Biochemist: What surface of the target does the binder cover?

Structural biologist: A largely hydrophobic stretch of strands and an adjoining helix, bordered by charged loops, on an RraA-like protein from Tuberaceae. Every structure here comes from a model, and every effect on binding is computed from those structures rather than measured.

Biochemist: The target sequence is: MARTPIIAPATTVQFTTTSNTTFRPSPTSTTPPAGAHFADLIAPDHAVVITQDTYTSNALVGGLVVARMRELGAPLVVVDGRVRDVPELKLPTYARGTSTVGAGAGSRVVGVGGEVIVARGEGGEGVRACQGDLVFGDEQGVVVFPRAVLERVVELARGVVLADREVLGDVLCGKGLAEAFREHRG

The starting design, a 70-residue minibinder, is: SDRFRRFDFFNVRVKDPDGEYIDFLFLVPDPDRDPELRDRDDPEVRDRADARLLDFLERFDRYFDRFLDR

Co-folded model of the target and the binder:
Amino acid sequence: MARTPIIAPATTVQFTTTSNTTFRPSPTSTTPPAGAHFADLIAPDHAVVITQDTYTSNALVGGLVVARMRELGAPLVVVDGRVRDVPELKLPTYARGTSTVGAGAGSRVVGVGGEVIVARGEGGEGVRACQGDLVFGDEQGVVVFPRAVLERVVELARGVVLADREVLGDVLCGKGLAEAFREHRG
Amino acid sequence: SDRFRRFDFFNVRVKDPDGEYIDFLFLVPDPDRDPELRDRDDPEVRDRADARLLDFLERFDRYFDRFLDR
């Protein structure tokens, strides 16, 4: 059982409601052409990040769509919404909930590979995610951050490790743990 | 199956040493909806979000540095 985390770029997918004929997806996205399924537009080996502008009670994806994602090399799928066919899901699937009702009941894909706003349906501003953003996934969850800031994230991460090393050094020299944390971790 | 888990979504915004903001999207398990992630203005919620960010950064350094074979 692999404890190694997954690190992969993301392909984004934007849903809207079937009744919303005016939603404008990101200009950098591709609207699936007539007769195409959005799953066939997912970039190879990308994690999939799916969102919607309006939360719906139907599932956005199910077992067959997730199976297609696996065949394209996706290591996991994130769904800002509900999923169906839980016993048949072939990938680690991180979602808000489940439904027995398929996407055709209320939802349609309007864009693949563009900028999306995830979790907007929570009544907040949501979080931007773009094609190619980095996805880090393990048993504790998933973190997504912009590819453009990777170097800064690496620096931040190394800083945390170095600060913890300083705390350890102080404690081994007799300083109290709480005091050492305050000096190096805040 | 064991491949599905329910998650909550939240944003953690960090100002790096150069003054630039970095936005992280976090997905965390919420089998009963984690109340500590619901009010981002609550100081206790903010403190726990910061702890999650630090934990992620430590895990990221461990695996990314090893991946670079350095």

How do they fit together?

Structural biologist: The binder's first strand pairs with the target backbone at Thr93 and Ala95, and its second at Val142 and Val144. Its helix lies across target Phe136, Phe145 and the helix containing Val153 and Ala157. This design is our initial baseline.

Biochemist: What happens on changing phenylalanine 56 to leucine in the binder's helix?

Structural biologist: The swap is predicted to boost binding. Phe56 rests against target Phe136, Val143 and Phe145, whereas Leu56 keeps Val143, leaves both rings and meets Gly141. Elsewhere, binder Val14 and Pro17 reach the target helix. A smaller hydrophobic side chain may let the surfaces settle together more comfortably. This variant becomes the baseline.

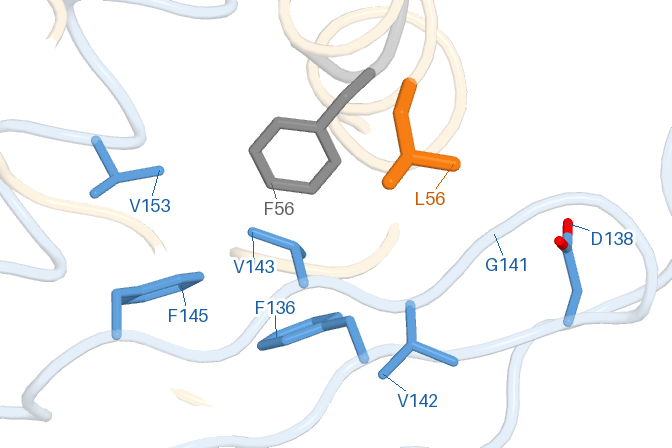
Phenylalanine 56 to leucine near target Phe136, Gly141, Val143 and Phe145, with the old side chain gray, the new one orange and target residues blue. Throughout, dashed lines are the polar contacts of just the one model drawn; a bond that most other predictions lack is treated as absent in the text.

Biochemist: What about arginine 3 to serine, tyrosine 21 to histidine and isoleucine 22 to methionine together?

Structural biologist: They are predicted to destabilize the complex severely, and the model cannot place the binder reliably. In the baseline, Arg3 lies along target Lys90 and Leu91 and shares a backbone hydrogen bond with Thr93. On the second strand, Tyr21 hydrogen-bonds through its backbone to target Arg152, while Ile22 touches Arg152 and Val153. Either region could be disturbed, so no single swap takes the blame. The baseline stays.

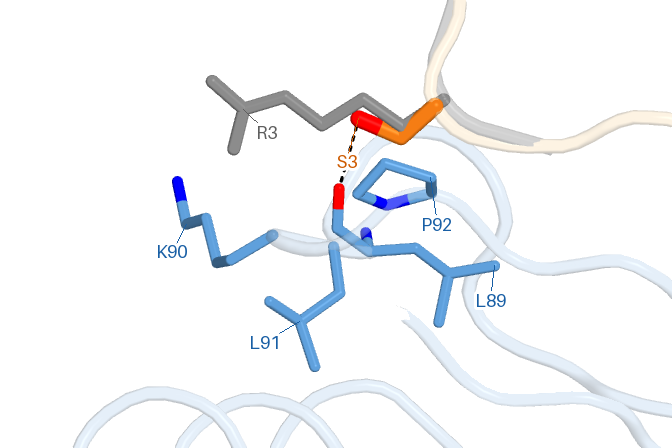
Arginine 3 to serine beside target Leu89, Lys90, Leu91 and Pro92.

Biochemist: And proline 17 to tryptophan, leucine 27 to phenylalanine and leucine 53 to phenylalanine?

Structural biologist: Predicted affinity falls, so we leave these behind. Trp17, in a loop, touches target Glu155 as proline does, and Phe53, in the helix, still meets target Val143. On the second strand, Phe27 keeps target Val78 and Val142 but loses Tyr94. A ring may fit there less well than leucine, though the swaps cannot be separated.

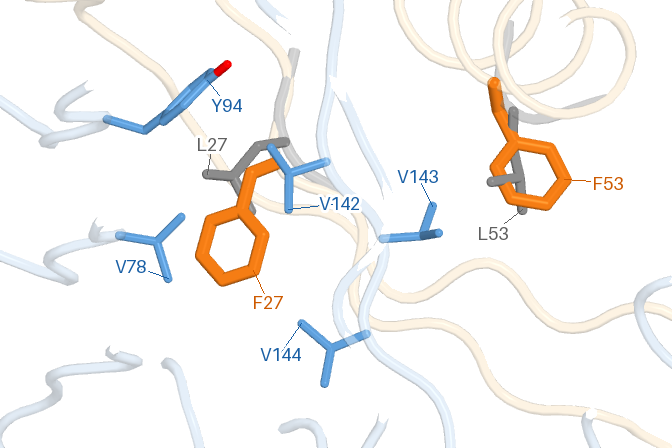
Leucine 27 and leucine 53 to phenylalanine, with target Val78, Tyr94, Val142 and Val143.

Biochemist: How does leucine 53 to tyrosine fare alone?

Structural biologist: It is predicted to be strongly deleterious, with no trustworthy bound arrangement, and is dropped. Leu53 sits against target Val143. Since the variant containing Phe53 still docks, a ring alone may not be the whole problem. Tyrosine's hydroxyl could add crowding or end up buried without a partner.

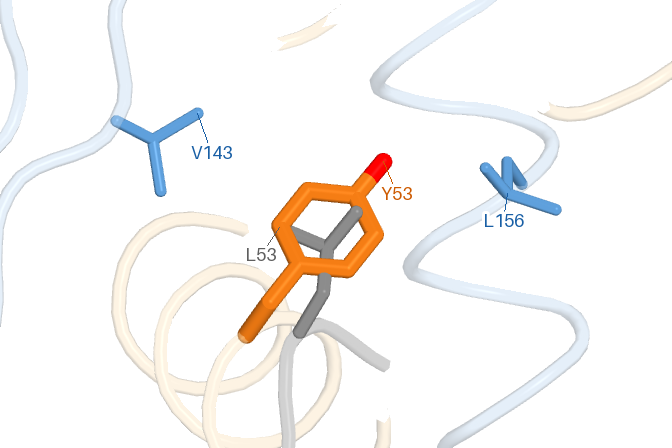
Leucine 53 to tyrosine near target Val143 and Leu156.

Biochemist: What does proline 17 to phenylalanine do?

Structural biologist: It is predicted to be neutral. Pro17 rests on target Glu155, while the new ring only grazes Glu155 and Gly159. This loop position seems to offer an aromatic group little to bury itself against. The baseline keeps proline.

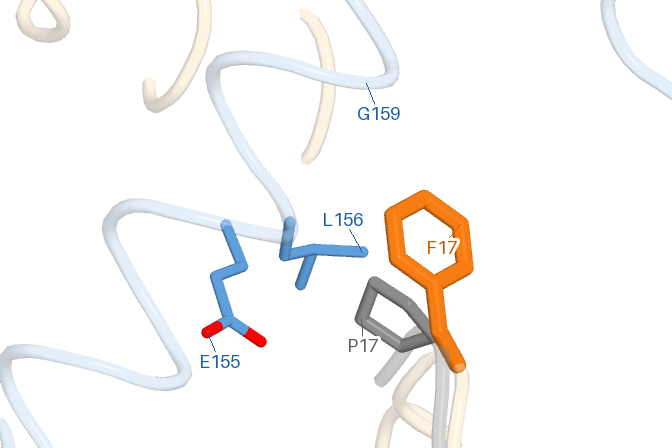
Proline 17 to phenylalanine near target Glu155, Leu156 and Gly159.

Biochemist: Take aspartate 23 to glutamate, arginine 40 to proline and tyrosine 63 to leucine.

Structural biologist: The modelled interaction gets weaker. Position 23, on the second strand, only skims the target with either acid. Pro40, in a loop, gives up arginine's salt bridge with target Glu122. In the helix, Tyr63 covers target Thr4, Pro5 and Ile7, but leucine reaches only Pro5. The lost charge pair and the smaller covered surface are both plausible costs. None of these swaps is kept.

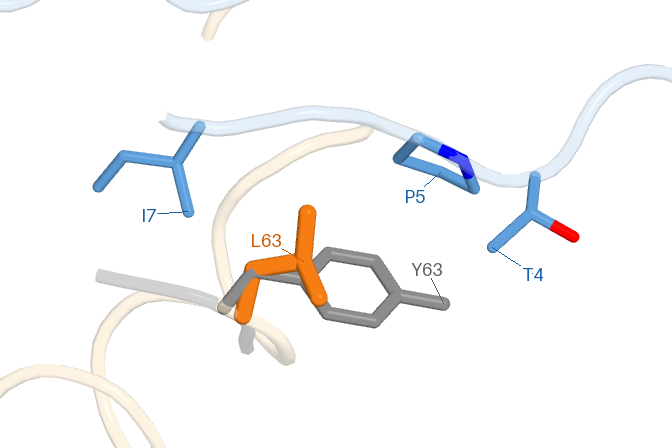
Tyrosine 63 to leucine beside target Thr4, Pro5 and Ile7.

Biochemist: What about leucine 25 to serine?

Structural biologist: Predicted affinity falls sharply, and the binder's placement becomes uncertain. Leu25, on the second strand, nestles among target Val118, Val127 and Val144 while its backbone pairs with Val144. Serine is short and polar, so it probably leaves that oily cluster unfilled just where the strands join. Leucine stays.

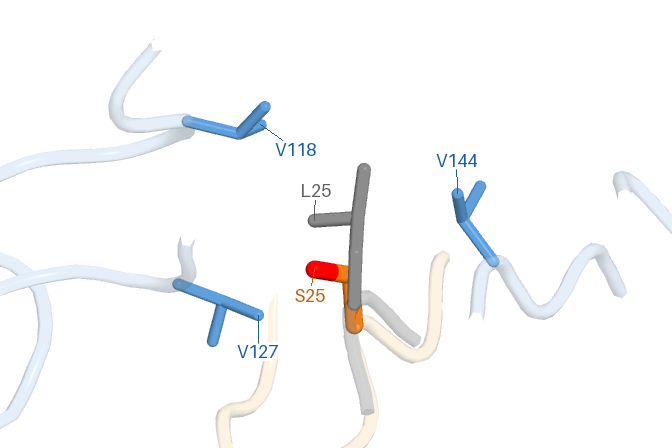
Leucine 25 to serine among target Val118, Val127 and Val144.

Biochemist: And asparagine 11 to alanine, on the first strand?

Structural biologist: This is predicted to stabilize the complex. Asn11 touches target Gly126 and Val127 and hydrogen-bonds to the Gly126 backbone. Alanine loses the bond but keeps touching both residues. An amide must shed water to enter an interface, and this bond may not repay that cost, whereas a methyl group suits the neighbouring valine. Ala11 joins the baseline.

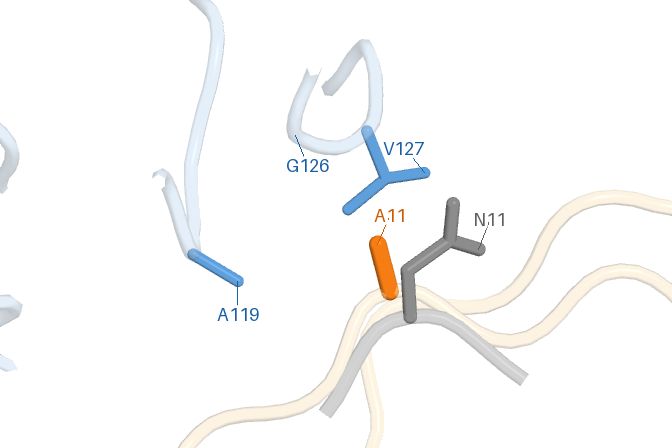
Asparagine 11 to alanine near target Ala119, Gly126 and Val127.

Biochemist: What comes of pairing aspartate 2 to serine with phenylalanine 7 to methionine?

Structural biologist: Predicted affinity rises. Asp2 has no lasting partner, and Ser2 just brushes target Val86. Met7, like phenylalanine, leans on target Tyr94 and pairs its backbone with Ala95. Between them, binder Arg5 gains contact with Tyr94 and a backbone bond to Ala95, although Phe4 loses some packing. The first strand may be pairing more snugly, but I cannot credit either swap alone. Both carry forward.

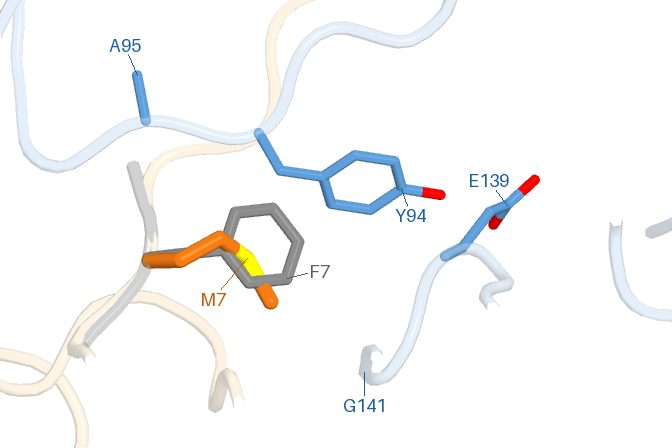
Phenylalanine 7 to methionine near target Tyr94, Ala95, Glu139 and Gly141.

Biochemist: How about arginine 52 to leucine?

Structural biologist: The modelled interaction is essentially unchanged. Neither side chain at this helix position holds a consistent contact with the target in this comparison, so the added hydrophobic surface presumably has nothing to cover. Arginine remains.

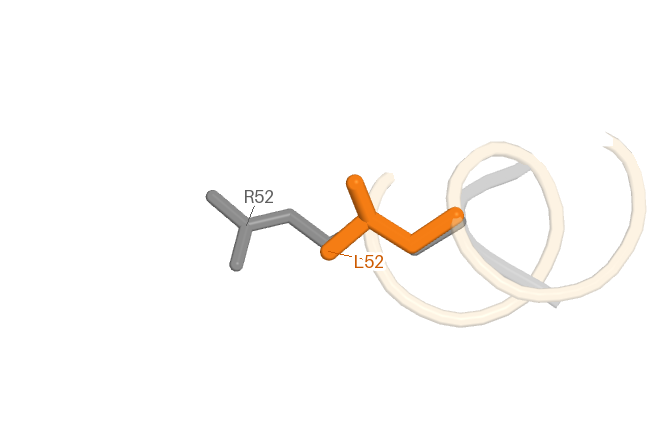
Arginine 52 to leucine, with no target residue close enough to be drawn.

Biochemist: Consider arginine 3 to glycine, leucine 27 to valine and arginine 70 to leucine.

Structural biologist: That combination is predicted to diminish binding. Gly3 loses the side-chain contacts with target Lys90 and Leu91, though its backbone bonds to Leu89 as well as Thr93. Val27 keeps target Val142 but falls short of Val78 and Tyr94. At the binder's tip, Leu70 finds target Ile7, Ala8, Pro9 and Leu134, where arginine has no stable partner. That gain may be outweighed by a gap at position 27. The baseline holds.

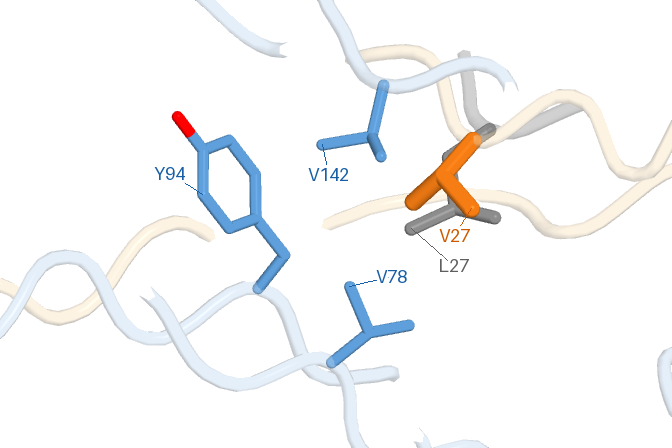
Leucine 27 to valine with target Val78, Tyr94 and Val142.

Biochemist: What if arginine 3 to glycine comes with arginine 38 to aspartate?

Structural biologist: Predicted affinity stays about level, and the baseline is unchanged. Gly3 again trades side-chain packing for a backbone bond to target Leu89, and binder Ser2 bonds to the backbone of target Val86. Loop position 38 makes no persistent contact with either charge. Glycine thus looks tolerable, which shifts suspicion for the previous loss toward Val27 or Leu70.

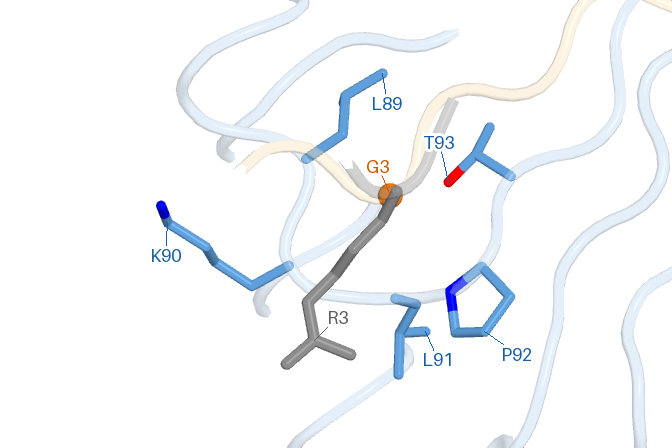
Arginine 3 to glycine alongside target Leu89, Lys90, Leu91, Pro92 and Thr93.

Biochemist: And arginine 59 to phenylalanine, in the helix?

Structural biologist: It is predicted to destabilize the complex greatly. Arg59 forms a salt bridge with target Asp138 and touches Gln140. Phe59 goes instead to target Pro5, Ile7 and Phe136, and the binder shifts, losing the backbone bond from its Tyr21 to target Arg152. The charge pair likely helps hold the helix in position, a job the new hydrophobic contacts do not take over. We keep arginine.

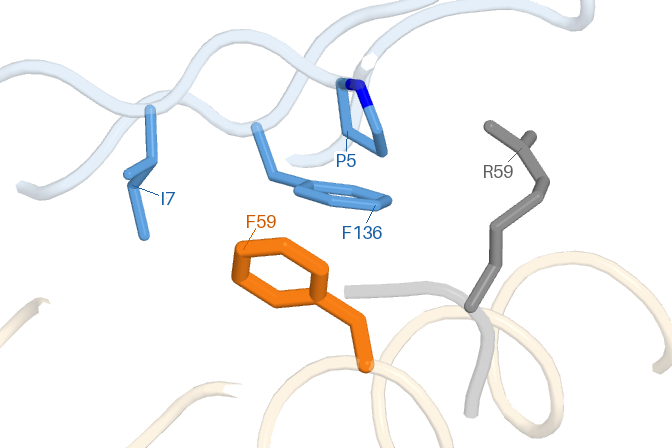
Arginine 59 to phenylalanine near target Pro5, Ile7 and Phe136, with the old binder laid onto the new pose.

Biochemist: What about arginine 3 to tyrosine, phenylalanine 26 to methionine and arginine 38 to aspartate?

Structural biologist: Together they are predicted to be beneficial. Tyr3 retains arginine's contacts and spreads onto target Leu89 and Pro92. Position 26 only grazes target Val142 before and after, and position 38 still has no regular partner. Binder Arg59 also gains a salt bridge with target Glu139, while binder Asp65 loses one with target Arg158. A flat ring along the target loop is an appealing explanation, but no variant isolates it. All three enter the baseline.

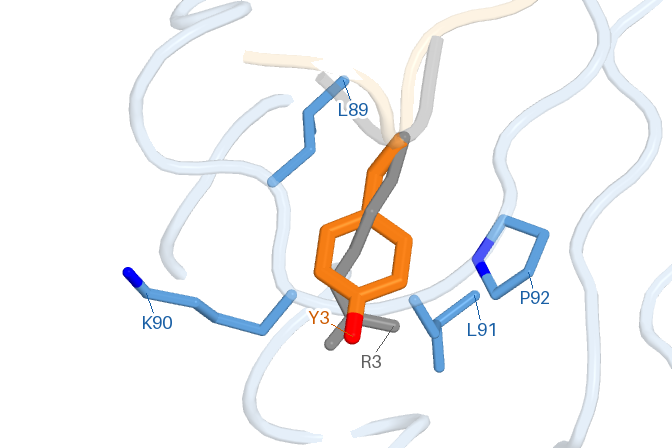
Arginine 3 to tyrosine beside target Leu89, Lys90, Leu91 and Pro92.

Biochemist: How does leucine 25 to tryptophan turn out?

Structural biologist: The modelled interaction gets much weaker. Tryptophan keeps leucine's contacts and extends to target Val49, Val78 and Ala129, yet binder Ala11 loses its hold on target Gly126 and Val127. The bulky ring may wedge the neighbouring strand away. Taken with serine, this suggests a site that needs a hydrophobic group of moderate size, so Leu25 remains.

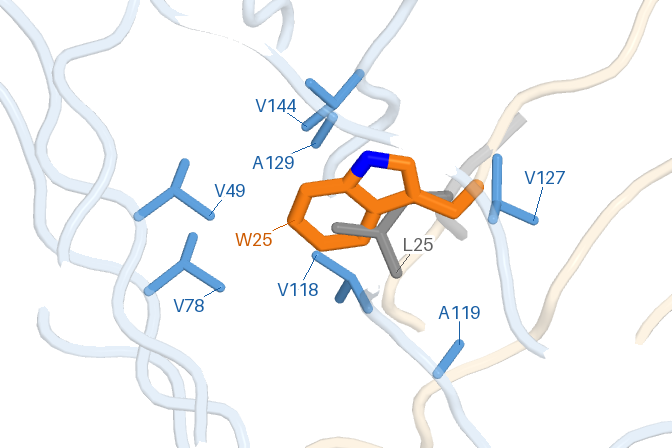
Leucine 25 to tryptophan among target Val49, Val78, Val118, Val127, Ala129 and Val144.

Biochemist: And arginine 6 to glutamate with phenylalanine 67 to valine?

Structural biologist: The pair is predicted to be neutral and is not adopted. Position 6 barely reaches target Ala95 and Arg96 with either charge. Near the helix end, Val67 gives up target Ile7 and Phe136, keeps Leu134, adds Leu150 and bonds through its backbone to Arg147. Those exchanges may roughly cancel.

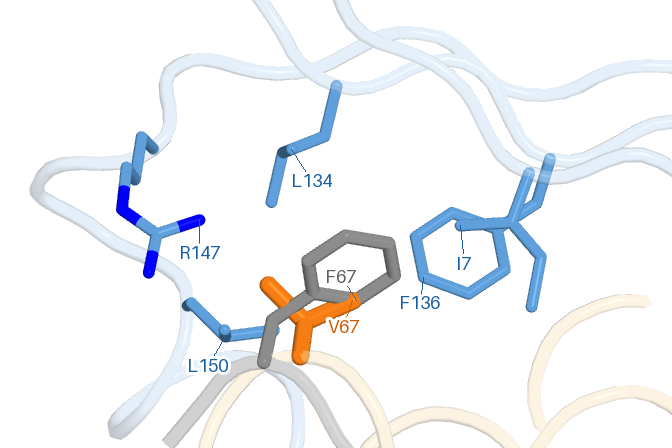
Phenylalanine 67 to valine near target Ile7, Leu134, Phe136, Arg147 and Leu150.

Biochemist: Which design comes out best overall?

Structural biologist: The baseline carrying Ser2, Tyr3, Met7, Ala11, Met26, Asp38 and Leu56. Its predicted affinity is far above that of the start, and its interface is modelled with confidence.

Its sequence is: SSYFRRMDFFAVRVKDPDGEYIDFLMLVPDPDRDPELDDRDDPEVRDRADARLLDLLERFDRYFDRFLDR

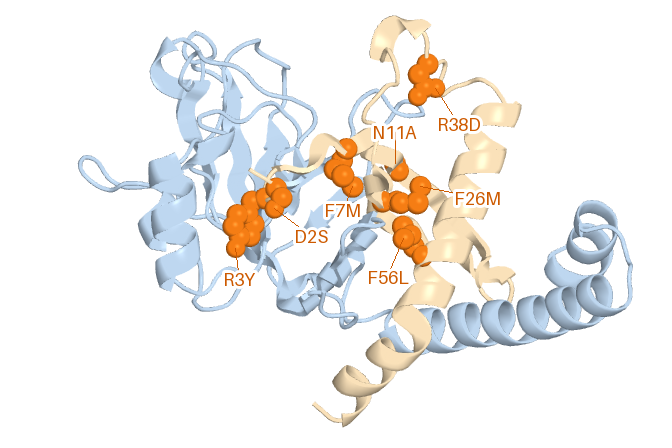
The final complex, with the target pale blue, the binder pale orange and side chains that differ from the start as orange spheres.

Biochemist: So what does this target want from a binder?

Structural biologist: The predictions favor two strands paired with its backbone and supported by well-fitted hydrophobic side chains. On the first, binder Phe4 and Phe9 provide broad contact, and alanine suits position 11. Tyr3 and Met7 fit too, though each arrives with other swaps. On the second, they favor leucine at 25 among the target's valines, and probably at 27 to reach target Val78 and Tyr94.

In the helix, they favor leucine at 53 and 56 near target Val143, and arginine at 59 facing the acidic loop at target Asp138. Binder Phe60, Tyr63 and Phe64 cover the adjoining surface, while positions 17 and 52 appear more forgiving. The changes to avoid are a small polar or oversized side chain at 25, tyrosine at 53, and trading the charge at 59 for a hydrophobic ring.